The target is the DUF2019 domain-containing protein from Butyricimonas virosa.

Target sequence: MRKIKNVEDALILFESNVDIIHECSKSGNYRKGNRAYDHVETIVKYLLENNAIESLKTFYESSDLYLRLSAAVYLAPLDSENCYKIIKEIMDADEGWASFDAKYTLKEWSKLSDPKVYDRILAK

Starting binder, a 63-residue minibinder: MPYIAKILQRMYFILKLLGLSKEDIRERMIDLFEDASKDPMYQNNPDKRPKSREEFEKWLDKQ

Predicted complex (target, then binder):
């Protein structure tokens, strides 16, 4: 992944890598998917380091359910009530991979919404 | 291609994000595999399922 230039660039890269994750979940190209997940963690670390994690809220209203899901996962430690509602809506829509992922994401909700998640991302 | 990478890949990265050891991730992923194998989304895609728990466990060991 190329060097992140600023917050706006980070958001473009976040969306691009989430699209890759989504396509890899459909095609089964898990190695490419793994790399995209690693890139997303790097992007989230950048946003945290620059006090800009809340910029991911721009994806809350995305028509792309997978992008909404991914943003809600990384905002969960900060905005737990809204993120829970978003992920539950995606699960209840019962539409493909995003709904399947949302269902299993909620199984770890108490841990995902823990502020310590950000400490782990930053320590990487 | 292992079907679990497709179906439970997010969960694998979530458990890594949560700081679990490799052994704890393995145990948790096996439990998730057993539950996910009953999900209609999984059942409706039979060509993409791991053939057995053993194949799934082998995939986990390579991660």
């Amino acid at each position: 992944m190329r060097k992140i230039k600023n917050v706006e660039d980070a958001l473009i890269l976040f969306e691009s890598n989430v699209d890759i994750i989504h396509e890899c979940s459909k095609s089964g190209n898990y190695r490419k998917g793994n790399r995209a997940y690693d890139h997303v963690e790097t992007i989230v670390k950048y946003l945290l380091e620059n006090n800009a994690i809340e910029s991911l809220k721009t994806f809350y209203e995305s028509s792309d359910l997978y992008l909404r899901l991914s943003a809600a996962v990384y905002l969960a430690p900060l905005d737990s009530e809204n993120c829970y509602k978003i992920i539950k809506e995606i699960m209840d829509a019962d539409e493909g991979w995003a709904s399947f992922d949302a269902k299993y994401t909620l199984k770890e909700w108490s841990k995902l919404s823990d502020p310590k998640v950000y400490d782990r991302i930053l320590a990487k | 291609m292992p079907y679990i990478a497709k179906i439970l890949q997010r969960m694998y990265f979530i458990l890594k994000l949560l700081g679990l050891s490799k052994e704890d991730i393995r145990e948790r992923m096996i439990d998730l595999f057993e539950d996910a194998s009953k999900d209609p989304m999984y059942q409706n895609n039979p060509d993409k399922r791991p053939k057995s728990r053993e194949e799934f466990e082998k995939w986990l060991d390579k991660q």

Every structure and every change in binding described here is a computational model's prediction; none of it has been observed in an experiment.

## Step 1: Phe13 and Ile14

Q: The first parent is the starting design. What happens when two neighbors in the binder's helix 1 both become leucine, p.Phe13Leu and p.Ile14Leu?

A: Predicted affinity is about unchanged, so the parent stays. Phe13 lies against the target's Asn34 and Tyr37, and Leu13 keeps only Tyr37. Ile14 touches Thr105, Glu108 and Leu112, while Leu14 keeps only Thr105. New contacts appear nearby, including binder Leu17 with target Tyr74. Perhaps these offset the losses, since all the side chains exchanged here are greasy.

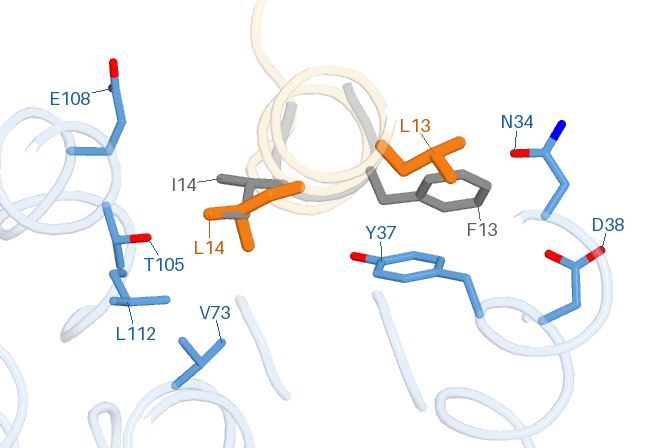
Binder edits p.Phe13Leu and p.Ile14Leu near target Asn34, Tyr37, Thr105, Glu108 and Leu112, with the old side chains gray, the new ones orange and the target's residues blue. Dashes in these pictures mark polar contacts in a single prediction; some don't hold up in repeat predictions, and the text doesn't count them.

## Step 2: Gln9 and Asp35

Q: How does the parent respond to p.Gln9Ile in helix 1 together with p.Asp35Ala in helix 2?

A: The pair is predicted to be harmful, and neither edit is kept. Gln9's side chain hydrogen-bonds to target Asn34 and to the backbone of Tyr30, and it also rests on Gly33 and Tyr37. Asp35 hydrogen-bonds to Tyr104 and forms a salt bridge with Lys107. The model cannot place either replacement reliably. A likely reason is that isoleucine and alanine cannot replace these polar and charged interactions, though the step does not show which loss matters more.

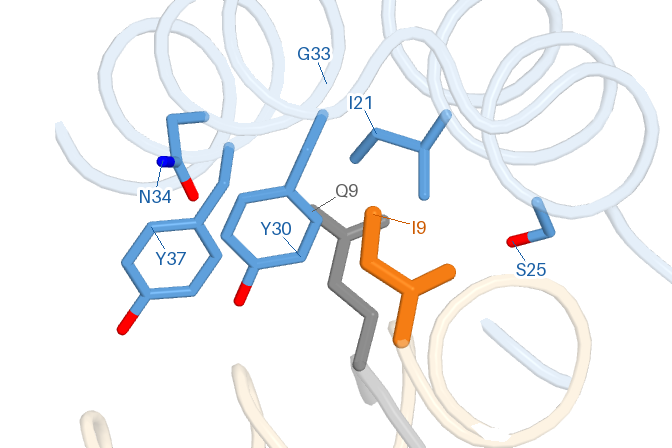
Binder edit p.Gln9Ile near target Tyr30, Gly33, Asn34 and Tyr37.

## Step 3: Ile14 and Lys48

Q: What if helix 1 takes p.Ile14Thr while the loop before helix 4 takes p.Lys48Arg?

A: The two edits together are predicted to be harmless, with no gain to carry forward. Thr14 keeps Leu112 but gives up Thr105 and Glu108. Lys48 only grazes target Lys26, whereas Arg48 lies against Trp97. The new arginine contact may make up for the smaller side chain at position 14, but the edits were not tried apart.

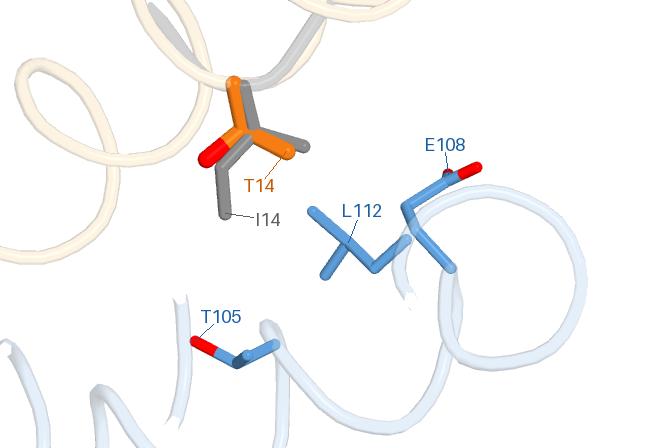
Binder edit p.Ile14Thr near target Thr105, Glu108 and Leu112.

## Step 4: Asp47

Q: What does a single edit in the same loop do, p.Asp47Asn, which removes a negative charge and changes little else?

A: Predicted affinity is higher, and the Asn47 design becomes the new parent. Asp47 has no steady contact with the target; Asn47 lightly touches Ser25, Lys26, Ser27 and Gly28. Binder Lys6 moves onto Tyr30, giving up Ser25 and its hydrogen bond to the backbone of Lys26, and Ile7 leaves Trp97. Contacts this light do not really explain the gain.

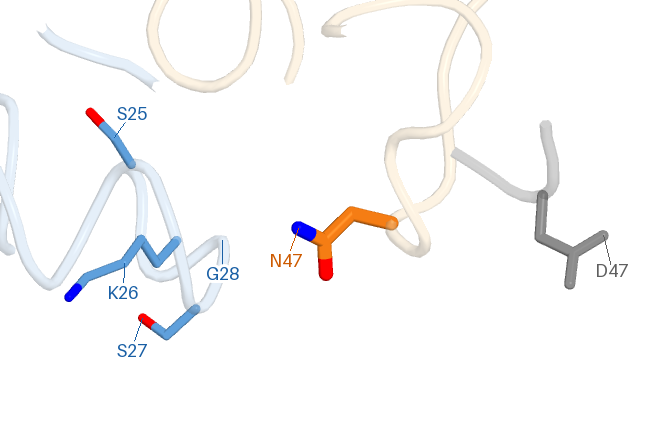
Binder edit p.Asp47Asn near target Ser25, Lys26, Ser27 and Gly28, with the old binder laid onto the new pose.

## Step 5: Leu17 and Asp35

Q: With Asn47 in place, what follows from p.Leu17Arg in helix 1 and p.Asp35Val in helix 2?

A: Predicted affinity is far lower, so the parent is unchanged. Leu17 sits on target Val117 and Ile121, and Asp35 hydrogen-bonds to Tyr104. Neither Arg17 nor Val35 gets a dependable position in the model. Each edit seems mismatched, with a charge set against a greasy patch and a greasy side chain replacing a polar one, but their shares of the harm are unknown.

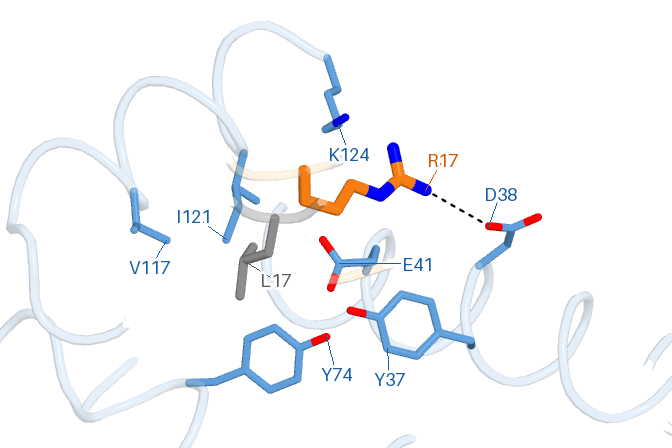
Binder edit p.Leu17Arg near target Tyr74, Val117 and Ile121.

## Step 6: Leu18

Q: Can methionine stand in for leucine further along helix 1, as p.Leu18Met?

A: This lone edit is predicted to be harmful, and Leu18 remains. Leucine touches target Glu108, Lys111 and Leu112; methionine keeps only Lys111. The hydrogen bond from the binder's own backbone at position 18 to Arg120 survives. Ile7 gains Trp97 and Phe100, evidently without making up the difference. Methionine's more flexible chain may fill this spot less well.

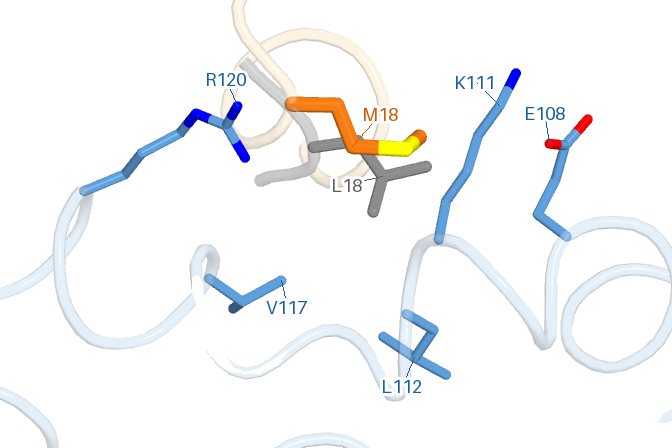
Binder edit p.Leu18Met near target Glu108, Lys111, Leu112 and Arg120.

## Step 7: Gln9 and Leu17

Q: Two positions return with different residues, p.Gln9Val and p.Leu17Phe. How does the pair fare?

A: It is predicted to be harmless, and the parent stands. Val9 only brushes target Tyr37, losing Gly33 and the hydrogen bond to Asn34. Phe17 keeps Ile121, gives up Val117, and reaches Glu41, Val44 and Tyr74. The larger aromatic side chain may compensate for what position 9 loses, though only the combination was tested.

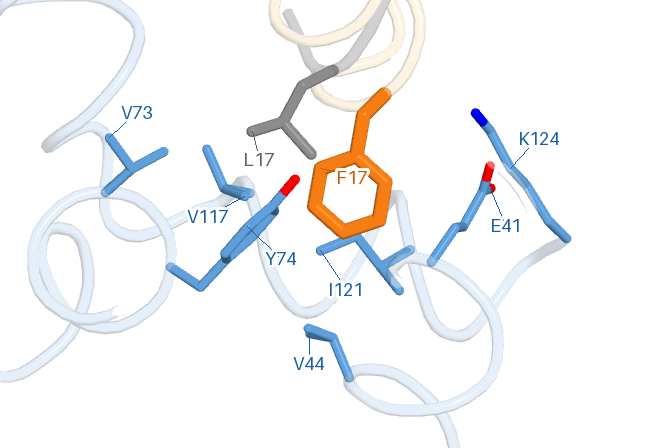
Binder edit p.Leu17Phe near target Glu41, Val44, Tyr74, Val117 and Ile121.

## Step 8: Met11

Q: What does a polar side chain do in the middle of helix 1, with p.Met11Gln alone?

A: Predicted affinity barely moves, so methionine stays in the parent. Both residues touch target Tyr104, and Gln11 adds a side-chain hydrogen bond to the backbone of Asp101. That bond may balance the loss of a greasy side chain.

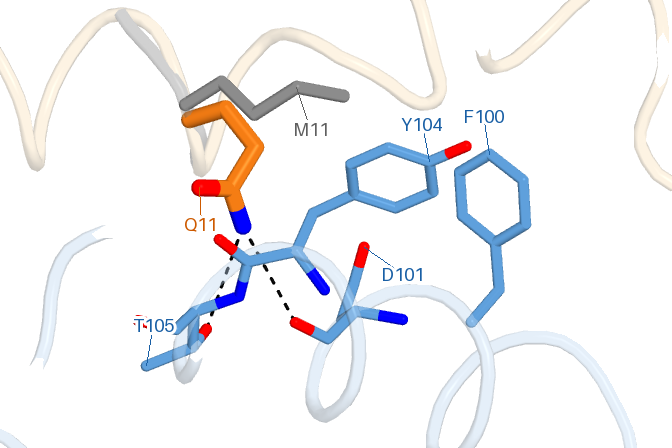
Binder edit p.Met11Gln near target Asp101 and Tyr104.

## Step 9: Ile14 and Lys48

Q: Positions 14 and 48 now change together again, this time as p.Ile14Val and p.Lys48Pro. What is the result?

A: Predicted affinity is far higher, and both edits pass into the new parent. The whole binder shifts on the target. Ile14 had touched Thr105 and Glu108; Val14 meets Tyr74 instead. Lys48 had no steady contact, while Pro48 lies on Tyr30. In the new pose, the backbone of binder Pro2 hydrogen-bonds to target Asn34, as does the side chain of Lys6, which also touches Ile21. The gain may come from the new pose as a whole, and neither edit can claim it alone.

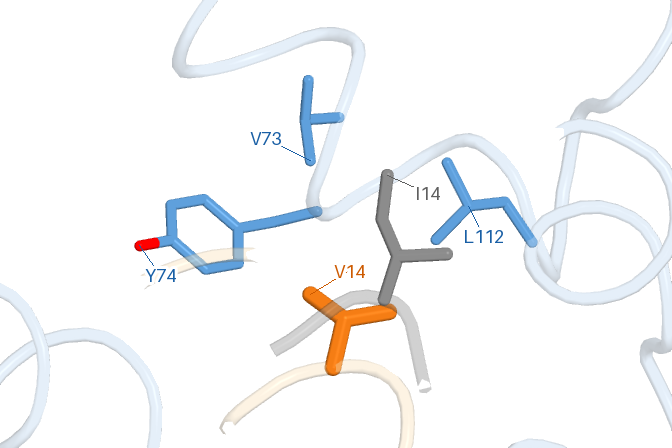
Binder edit p.Ile14Val near target Val73, Tyr74 and Leu112, with the old binder laid onto the new pose.

## Step 10: Phe13

Q: In this shifted pose, what does p.Phe13Leu do on its own?

A: It is predicted to be very harmful, and Phe13 stays. The phenylalanine now lies against target Glu41, Val44, Lys45 and Tyr74, while leucine just grazes Glu41. The Pro2 backbone hydrogen bond to Asn34 is lost as well. Leucine is probably too small to fill the space. In step 1 the same edit, paired with another, cost nothing, but there Phe13 had different neighbors.

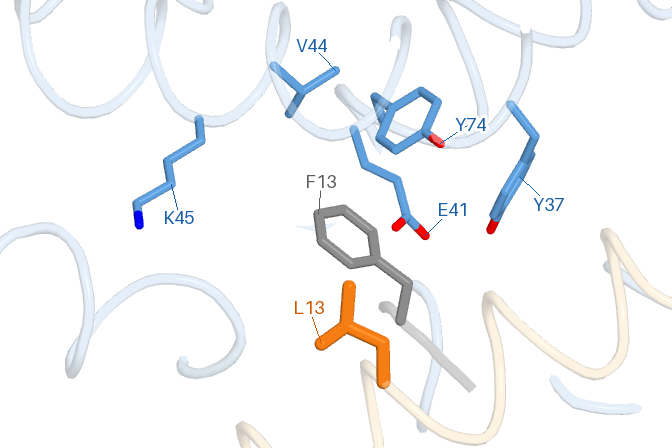
Binder edit p.Phe13Leu near target Glu41, Val44, Lys45 and Tyr74.

## Step 11: Arg28 and Pro48

Q: What follows from p.Arg28His in helix 2 and p.Pro48Lys, which restores the starting residue in the loop?

A: Predicted affinity is far lower, and neither edit is kept. Arg28 forms a salt bridge with target Glu108 and touches Lys111. His28 still touches both, with a hydrogen bond to Glu108 in place of the salt bridge. Lys48 loses Pro48's contact with Tyr30, and the pose shifts, costing the Pro2 backbone hydrogen bond to Asn34. Since position 28 keeps its partners, losing the proline may weigh more, but the pair leaves this open.

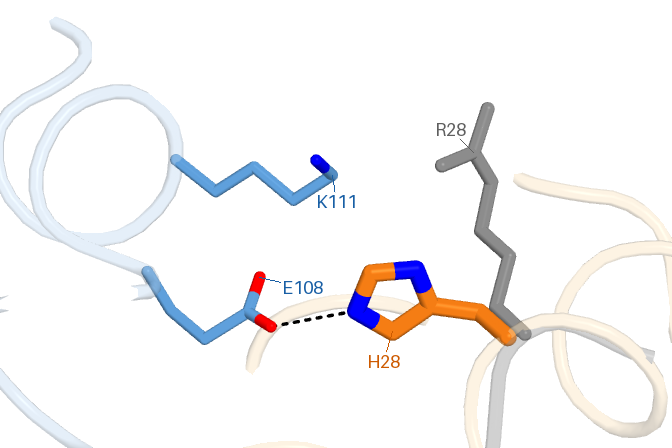
Binder edit p.Arg28His near target Glu108 and Lys111, with the old binder laid onto the new pose.

## Step 12: Ala36 and Asn47

Q: How does the parent take p.Ala36Pro within helix 2 along with p.Asn47Asp, a return to the starting residue?

A: The pair is predicted to be very harmful, so the parent holds. Ala36 touches target Tyr104. Asn47, now much more engaged than when it first appeared, uses its side chain to hydrogen-bond to the backbones of Cys24, Ser25 and Tyr30, and it also touches Gly28. The model places neither new residue with confidence. Proline tends to disrupt helices, which may contribute, but the harm cannot be divided between the edits.

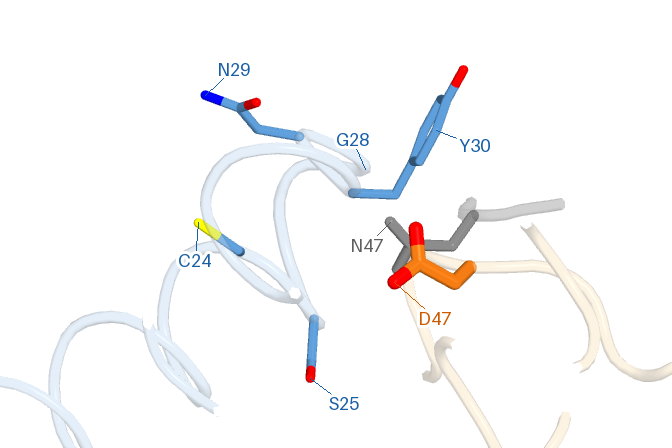
Binder edit p.Asn47Asp near target Cys24, Ser25, Gly28 and Tyr30, with the variant laid onto the earlier design's pose.

## Step 13: Ile7 and Asp24

Q: What do two conservative edits do, p.Ile7Val in helix 1 and p.Asp24Glu in helix 2?

A: Predicted affinity is higher, and both edits join the parent. Val7 keeps target Phe100, Asp101 and Tyr104, dropping only Thr105. Position 24 has no steady contact with either residue. Elsewhere, Val14 and Leu17 gain Val117, while Phe13 loses Val44. These modest exchanges do not clearly explain the improvement, nor do they show which edit brings it.

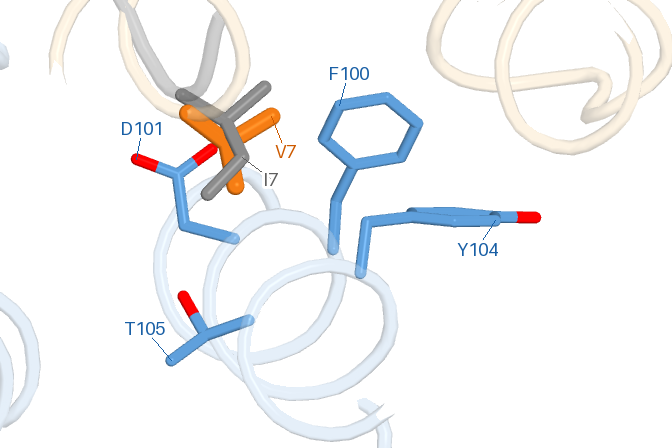
Binder edit p.Ile7Val near target Phe100, Asp101, Tyr104 and Thr105.

## Step 14: Arg10 and Asn47

Q: What happens when p.Arg10Glu reverses a charge in helix 1 and p.Asn47Glu adds one in the loop?

A: Predicted affinity is far lower, and the parent is kept. Arg10 forms a salt bridge with target Asp101 and touches Tyr37 and Tyr74. Glu10 keeps Tyr37 and gains Val73, but has the same negative charge as Asp101, a likely source of harm. Glu47 gives up the loop's hydrogen bonds and only skims Lys26 and Trp97. Both edits remove something, so the blame stays shared.

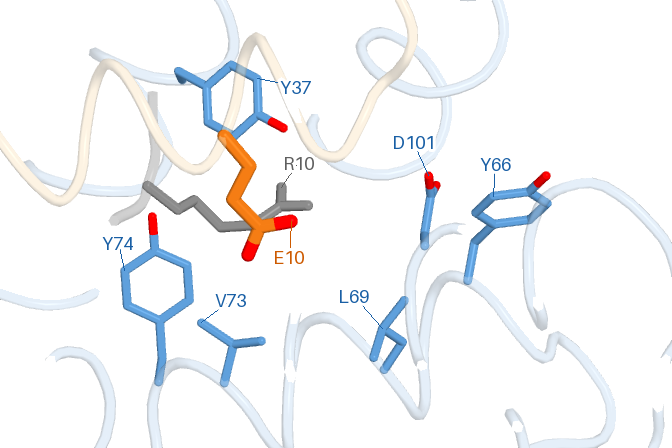
Binder edit p.Arg10Glu near target Tyr37, Val73, Tyr74 and Asp101.

## Step 15: Tyr42 and Pro48

Q: Can smaller side chains serve in helix 3 and the loop, as p.Tyr42Leu and p.Pro48Ala?

A: Together they are predicted to be very harmful, and neither goes forward. Leu42 keeps target Phe100 and even adds Trp97. Ala48, however, loses Tyr30, the pose shifts, and the contacts of binder Pro2 with Asn34 and Tyr3 with Tyr30 disappear. Alanine may be too small to hold the loop against Tyr30, though a part for Leu42 is not excluded.

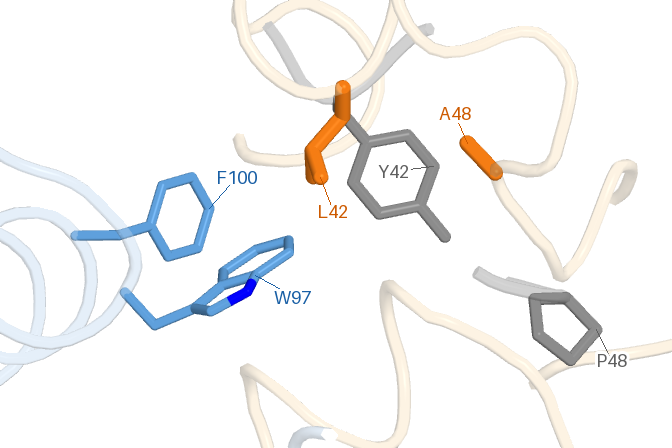
Binder edits p.Tyr42Leu and p.Pro48Ala near target Trp97 and Phe100, with the old binder laid onto the new pose.

## Step 16: Arg10 and Asn47

Q: What if position 10 becomes a large aromatic, p.Arg10Trp, and the loop takes the longer amide, p.Asn47Gln?

A: Predicted affinity is again far lower, and the parent stays. Trp10 touches target Leu69, Ser70, Val73 and Asp101 and hydrogen-bonds to Thr105, but an uncharged side chain cannot keep the salt bridge with Asp101. Gln47 merely skims Ser25 and Lys26, without asparagine's hydrogen bonds. Either loss could explain the drop.

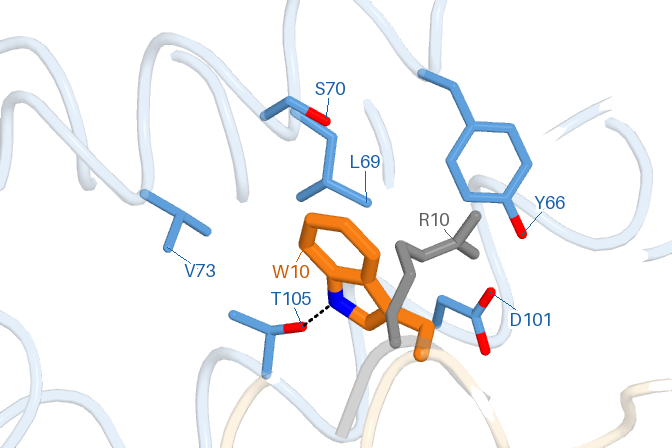
Binder edit p.Arg10Trp near target Leu69, Ser70, Val73, Asp101 and Thr105, with the old binder laid onto the new pose.

## What this target wants from a binder

The best design overall is the parent set in step 13, which carries p.Ile7Val, p.Ile14Val, p.Asp24Glu, p.Asp47Asn and p.Lys48Pro. Its predicted affinity is far higher than the starting design's.

Final binder sequence: MPYIAKVLQRMYFVLKLLGLSKEEIRERMIDLFEDASKDPMYQNNPNPRPKSREEFEKWLDKQ

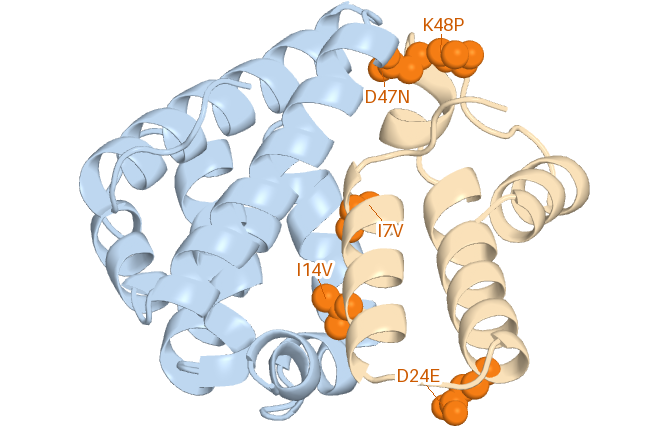
The whole final complex, with the target pale blue, the binder pale orange and the side chains that differ from the start shown as orange spheres.

Q: Which positions carry the interface, and what does each need?

A: The predictions favor a greasy face on helix 1. Leucine is preferred to methionine at 18, and in the final pose phenylalanine is preferred to leucine at 13, against Glu41, Lys45 and Tyr74. Position 17 accepts leucine or phenylalanine against Val117 and Ile121, each judged in its own background. Valine at 7 and 14 belongs to the successful pairs, without separate proof.

In the loop, asparagine at 47 has the clearest support: it helped alone, and every later replacement came with a large predicted loss, though always beside another edit. Proline at 48, against Tyr30, is favored with similar doubt.

Charges appear to matter where the target offers a partner: Arg10 with Asp101, Arg28 with Glu108, Asp35 with Lys107. All were tested only in pairs.

Q: What is best avoided?

A: The predictions advise against arginine at 17, glutamate or tryptophan at 10, greasy replacements at 35, and proline at 36, all with the caution that paired edits require. Position 9 remains unsettled, and position 11 tolerated glutamine only in the earlier pose. That is a wider lesson: when the pose shifts, a position's needs can change with it.